# Designing a nanobody against a Streptomyces 4'-phosphopantetheinyl transferase

How does a binder grip a surface that is part greasy and part charged? This site on a Streptomyces 4'-phosphopantetheinyl transferase sets leucine, alanine, proline and phenylalanine alongside an aspartate, an asparagine and an arginine. Covering nonpolar groups is generally favorable, but polar groups that lose their water need new partners, and a nanobody has to manage both at once.

The target sequence, which may be a single domain of the enzyme: MSERHTPAPADDGTLAPSTPTVALAAPGVHIAIARIDDILATATALHRLQPSDRHTAAAMPTWRAREHLAGRALLRTLLANTFGQSHAHRPVVPEPAGRPRLGGQPRLGISISHSGGYAAAAVGEGLDVGIDIQIPRPPSPGMIRRCCSPHTAARLTTLHPQHAAHLFARIWSVQEACVKARGTGLSGAPWKITADPDADNGRWDSLRWLRPPWPANTATKAPTIACAIAFGTPIGSTAHPDNPADAQQRTSRTAGPNQRSRMLPIPAP

The starting nanobody: QVQLVESGGGLVQPGRSLRLSCAASGYILSKSVTAWYRQAPGKQRELVASIFSDDFTVYADSVKGRFTISRDNGKNTVYLQMNSLKPEDTAVYYCNVNVNQYWGQGTQVTVSS

This is the structural model for those sequences.
Amino acid sequence: MSERHTPAPADDGTLAPSTPTVALAAPGVHIAIARIDDILATATALHRLQPSDRHTAAAMPTWRAREHLAGRALLRTLLANTFGQSHAHRPVVPEPAGRPRLGGQPRLGISISHSGGYAAAAVGEGLDVGIDIQIPRPPSPGMIRRCCSPHTAARLTTLHPQHAAHLFARIWSVQEACVKARGTGLSGAPWKITADPDADNGRWDSLRWLRPPWPANTATKAPTIACAIAFGTPIGSTAHPDNPADAQQRTSRTAGPNQRSRMLPIPAP
Amino acid sequence: QVQLVESGGGLVQPGRSLRLSCAASGYILSKSVTAWYRQAPGKQRELVASIFSDDFTVYADSVKGRFTISRDNGKNTVYLQMNSLKPEDTAVYYCNVNVNQYWGQGTQVTVSS
Repeated sequence: MSERHTPAPADDGTLAPSTPTVALAAPGVHIAIARIDDILATATALHRLQPSDRHTAAAMPTWRAREHLAGRALLRTLLANTFGQSHAHRPVVPEPAGRPRLGGQPRLGISISHSGGYAAAAVGEGLDVGIDIQIPRPPSPGMIRRCCSPHTAARLTTLHPQHAAHLFARIWSVQEACVKARGTGLSGAPWKITADPDADNGRWDSLRWLRPPWPANTATKAPTIACAIAFGTPIGSTAHPDNPADAQQRTSRTAGPNQRSRMLPIPAP
Repeated sequence: QVQLVESGGGLVQPGRSLRLSCAASGYILSKSVTAWYRQAPGKQRELVASIFSDDFTVYADSVKGRFTISRDNGKNTVYLQMNSLKPEDTAVYYCNVNVNQYWGQGTQVTVSS
């Protein structure tokens, strides 16, 4: 009788919502995106900050401290909502190359990004993750030559500057997300990662990436911020895509009918 | 303008099957990630299944082996075949494209004896 449904949160032409946008970007991949000012105005998000977060921020200029605290509050909100309060209270500890890790929980990958007054956070269950957001800005010719294939570079130089800025941000955000997922810093050579600016998802190496929409609002004339999330099985894990010892993956990725296309060995005739 | 139209919901007995459809206009599903979500009254929305542009698929543990997501690029339509339905599968099922970017209005699935 009643087939009424509850609509999804409104993104039908409204600029970025005043509350965090939270999504399950893929199984085991959780993301949150919000304005820094909105995060810092949210009492429950601020109450999740830990003393170590505030101590780290105290050594920063005010503008950088705001970004840092907003990113940490957003990450901790995502952890609390997905995995419970005990995970949200764990220290955030950088690896030597700078990739953040959740203390005492090596199975959860985490990543934070901020750009243009926005913050983004990601959590991966048994997965490396990297999230990157980029406000579109006109790229220099040198940056185009370094970060883009010759075909893409030629395309960018013929576009209106605002469109070129947007497309470049889509390329760079994927490059950065992939490097962040692997935790390689500059040694990961992000400029060498090819990302089709017209595709909404893709692969690089053993990672998958996708471009979650920046609050899906294209009705305004404001530049759309580019967002990319990259994820994959941690390097150095003994898990193969088919290995049942990977507990988060026990039910799934390799056993379903469609999962067989992911098996690497091509069948011999 | 992008529109997602779900269909195929209804009332069925446990153990039966339903096939949900999500037909898109104004957006090319073969280039995106399409997913089915469901929400039962008083519960959080959960991801049921996703299909990527290269036909890679992922399923929630609760539906694995019973549900199959697929895409027909010629019809620009994504399907959810739901076999061996259980009362706990009762929910409003939503089609989603590109991680919260576009949502259908939902279709009710009720599994009841």

Every structure and binding outcome described here is a computational prediction, with nothing measured. Residues are numbered sequentially along each chain, without an antibody numbering scheme.

In the starting model, the nanobody's second binding loop, CDR2, meets target Asn201, Arg208 and Phe231. CDR1 lies by target Asp200 and Asn201, CDR3 reaches target Pro212 and Pro213, and the framework rests against target Leu24 and Pro27. Each round makes a change to the working design, the best sequence so far.

Round 1. Thr57His replaces a CDR2 threonine that has no lasting contact with the target. Predicted binding stays about level, and the working design keeps threonine. The variant cannot be placed reliably on the target, so any contacts made by the histidine are uncertain.

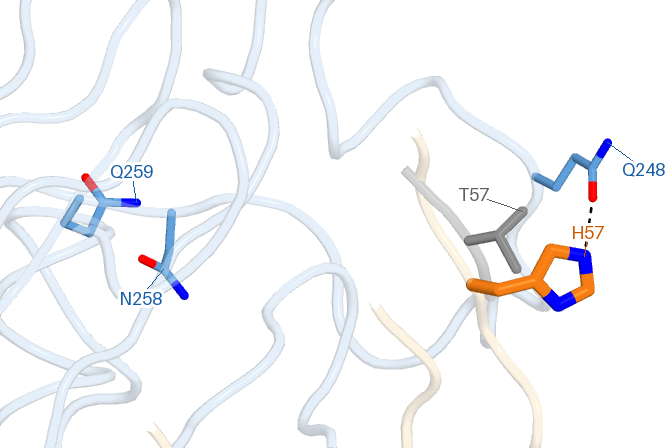
Thr57His, with the old side chain in gray, the new one in orange, and target Gln248, Asn258 and Gln259 in blue. These views use one predicted model apiece and draw its polar contacts as dashes; the text goes by what most predictions agree on, which may be fewer bonds.

Round 2. Ser50Glu alters a CDR2 serine that just grazes target Pro27. The change is predicted to diminish binding and is dropped. No dependable pose emerges, but a longer, charged side chain may be a poor match for the nonpolar patch around that proline.

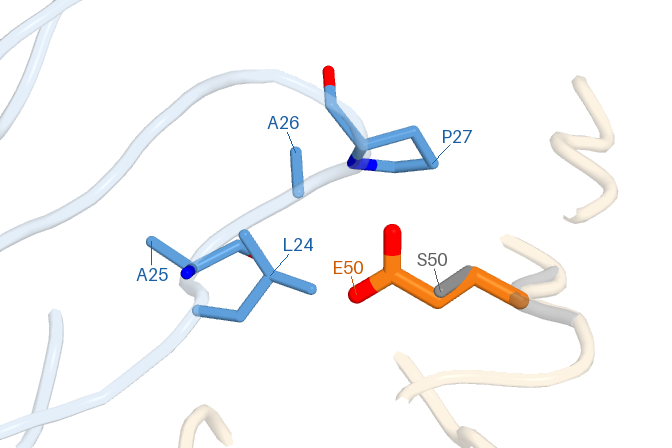
Ser50Glu, laid onto the earlier design's pose, with target Leu24, Ala25, Ala26 and Pro27.

Round 3. In CDR3, Asn100Glu swaps out an asparagine in faint contact with target Val22 and Ala23. Modelled binding diminishes, so asparagine stays. The glutamate's placement is unclear, though neither of those target side chains could compensate for its charge.

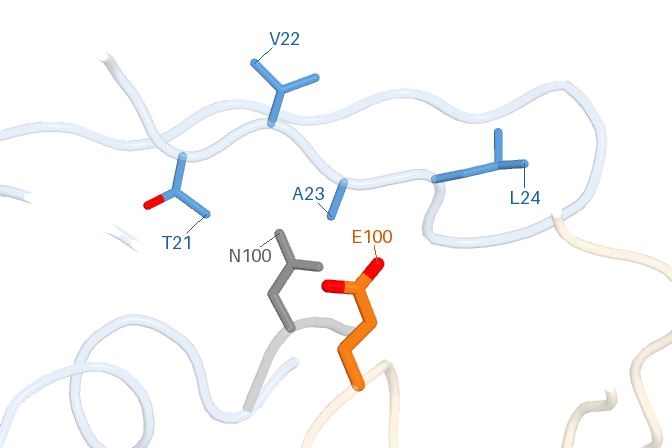
Asn100Glu with target Thr21, Val22, Ala23 and Leu24.

Round 4. Ser32Gln lengthens a CDR1 residue that brushes target Asp200 and Asn201. This is predicted to diminish binding, and serine is retained. Without a trustworthy pose, one can only suggest that this spot suits a smaller side chain.

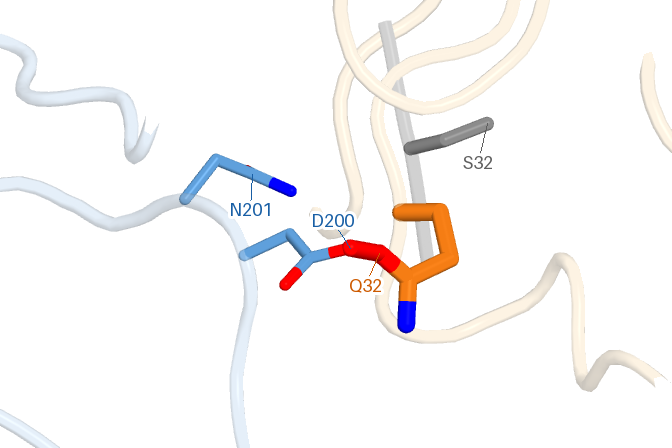
Ser32Gln with target Asp200 and Asn201.

Round 5. Asp55Gly removes a CDR2 side chain that makes no consistent contact with the target. The change is predicted to boost binding greatly, and it enters the working design. The nanobody shifts on the target, yet glycine has no regular partner either, so direct contacts do not explain the gain. Glycine may let the loop turn more comfortably between binder Asp54 and Phe56, which both engage target Arg208, or losing the charge may help.

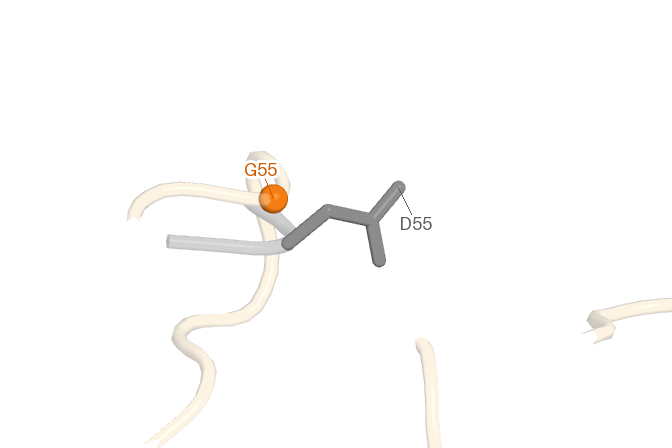
Asp55Gly, with no target residue near enough to be drawn.

Round 6. Val33Ile adds a carbon to a CDR1 valine that now rests against target Asn201 and Leu210. Predicted binding diminishes sharply, and valine remains. The variant has no well-defined pose. Since the two residues are chemically so alike, a tight fit with little spare room is a plausible cause.

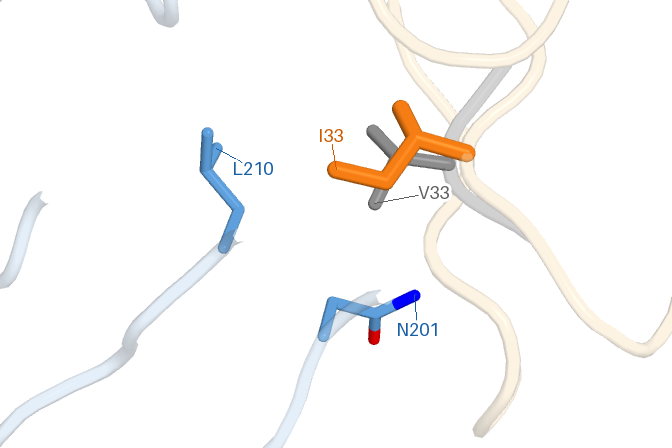
Val33Ile with target Asn201 and Leu210.

Round 7. Val58Ile makes the same substitution in CDR2, where the valine leans on target Pro27. Here it is predicted to boost binding, and it joins Gly55 in the working design. The pose adjusts, and isoleucine touches target Phe231 as well as Pro27. Its extra reach probably lets it cover more of this nonpolar surface.

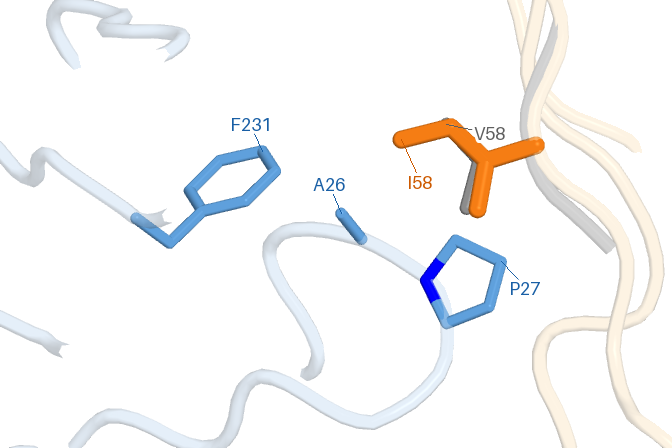
Val58Ile with target Ala26, Pro27 and Phe231.

Round 8. Phe52Val exchanges a CDR2 aromatic ring that lies against target Asn201, Arg208, Leu210 and Phe231. Binding is predicted to diminish greatly, so phenylalanine is kept. The new contacts cannot be assigned, but valine is presumably unable to span the surface that the ring covers.

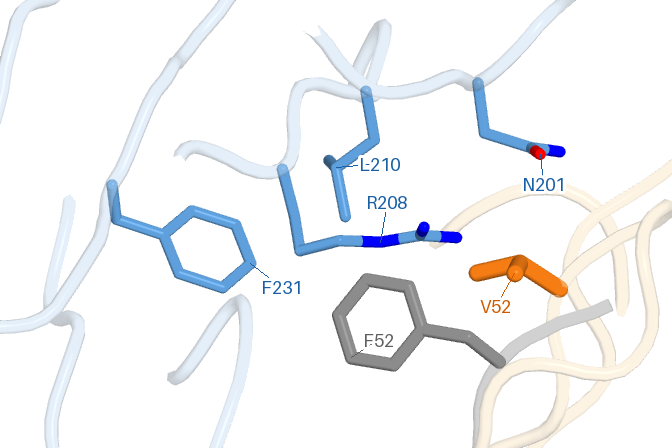
Phe52Val with target Asn201, Arg208, Leu210 and Phe231.

Round 9. Tyr102His changes a CDR3 tyrosine with no persistent target partner. It makes little difference to predicted binding and is not carried forward. Although the pose moves, histidine also forms no stable contact, which may be why the swap matters so little.

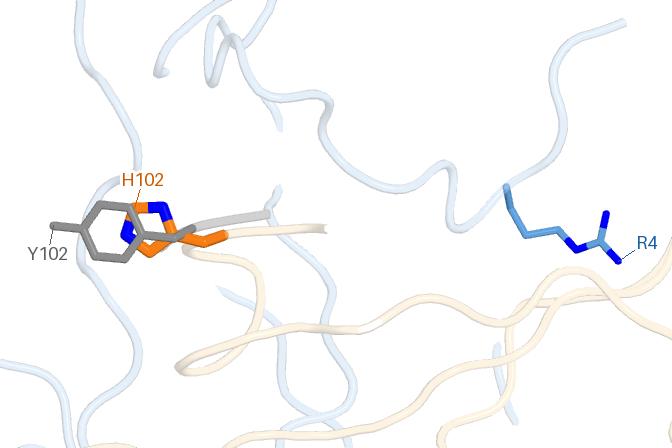
Tyr102His with target Arg4.

Round 10. Phe52Glu puts an acid in place of the CDR2 ring that contacts target Asn201, Arg208, Leu210 and Phe231. The prediction is for greatly diminished binding, and the change is discarded. No reliable pose is found. Glutamate could in principle pair with the arginine, but like valine it lacks the broad, flat face that this patch appears to favor.

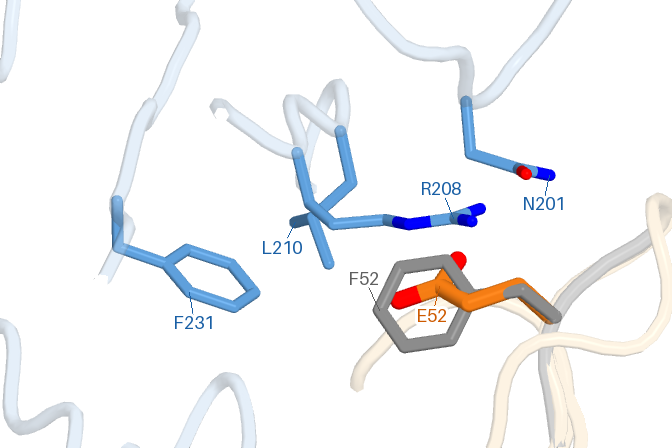
Phe52Glu, laid onto the earlier design's pose, with target Asn201, Arg208, Leu210 and Phe231.

Round 11. Tyr59Pro replaces a CDR2 tyrosine that only skims target Pro27. Computed binding is essentially unchanged, leaving the working design as it is. The nanobody repositions, and proline makes the same glancing contact, suggesting that the tyrosine ring adds little to the interface.

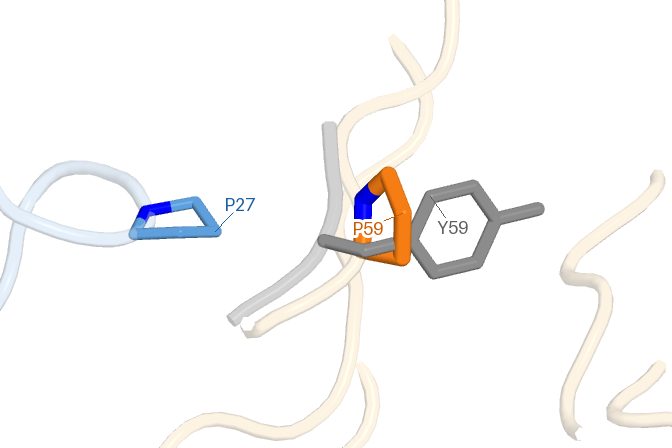
Tyr59Pro with target Pro27.

Round 12. Ser32Asp returns to the CDR1 serine that lightly touches target Asp200 and Asn201. It is predicted to diminish binding severely, and serine stays. In the altered pose, aspartate grazes only target Asn201, while binder Val99 loses target Ala25 and binder Trp103 picks up target Ala8. Repulsion from target Asp200 may contribute, although the loss with neutral glutamine suggests that size matters too.

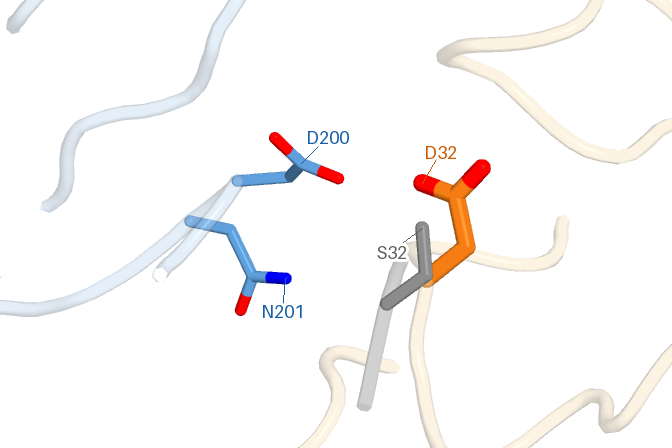
Ser32Asp with target Asp200 and Asn201.

Round 13. Val33Asn introduces an amide at the CDR1 valine, which in the current working design sits against target Asn201. Expected binding diminishes steeply, so the change is set aside. As the pose shifts, the asparagine contacts target Leu210 instead, and binder Val99 loses its hold on that leucine. Together with the isoleucine result, this suggests that both valine's size and its nonpolar character count.

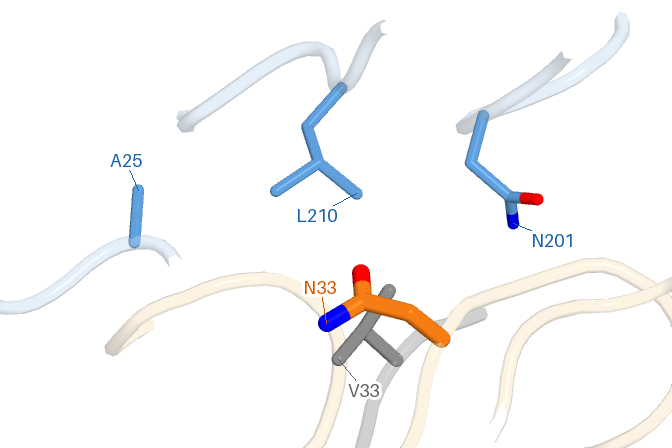
Val33Asn with target Ala25, Asn201 and Leu210.

Round 14. Ser53Lys replaces a CDR2 serine linked to target Asn201 by backbone and side-chain hydrogen bonds. The change is predicted to diminish binding greatly and is not adopted. The model gives no firm placement for the variant. Lysine is probably too long to reproduce serine's close-range bonding.

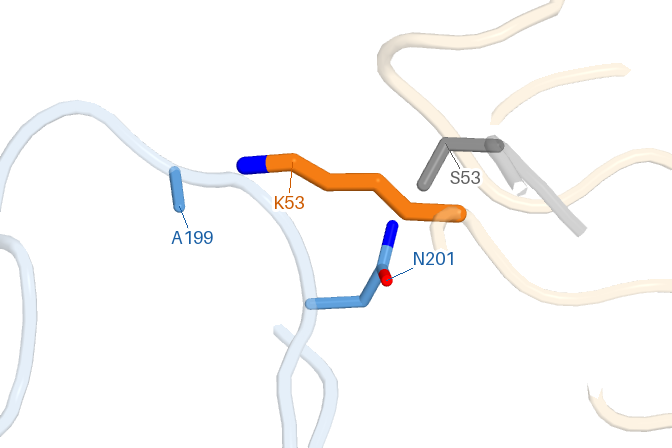
Ser53Lys with target Ala199 and Asn201.

The best design overall is Asp55Gly/Val58Ile. It is predicted to bind far better than the starting nanobody, with moderate confidence in its modelled interface.

Its sequence: QVQLVESGGGLVQPGRSLRLSCAASGYILSKSVTAWYRQAPGKQRELVASIFSDGFTIYADSVKGRFTISRDNGKNTVYLQMNSLKPEDTAVYYCNVNVNQYWGQGTQVTVSS

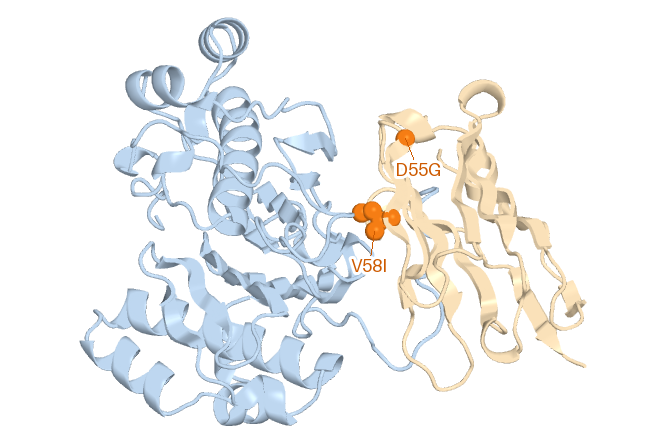
The whole final complex, with the target in pale blue, the binder in pale orange and the Asp55Gly/Val58Ile changes as orange spheres.

The predictions favor a binder that combines nonpolar packing with short, well-placed polar groups. At the center, binder Phe52 spreads an aromatic ring across target Asn201, Arg208, Leu210 and Phe231. Target Asn201 also takes hydrogen bonds from the binder's small Ser53 and contact from its compact, nonpolar Val33. Target Arg208 forms a salt bridge with binder Asp54 and lies against binder Phe56. In the same loop, the models prefer glycine to aspartate at position 55, and at 58 an isoleucine that reaches target Pro27 and Phe231.

Other contacts complete the modelled interface, though no round changes the residues that make them. Framework Tyr37 hydrogen-bonds to the backbone of target Leu24, and framework Leu47 covers target Leu24, Ala26 and Pro27. In CDR3, Asn98 meets target Asp200, Val99 nestles against target Ala25, Leu210 and Pro212, and Gln101 touches target Pro213.

On the binder, the predictions argue against trading the ring at 52 for a small or acidic residue, making 33 larger or polar, and putting a long, charged side chain at 53. They also favor keeping serine at 32 and keeping glutamate out of 50 and 100, where the neighboring target side chains are nonpolar.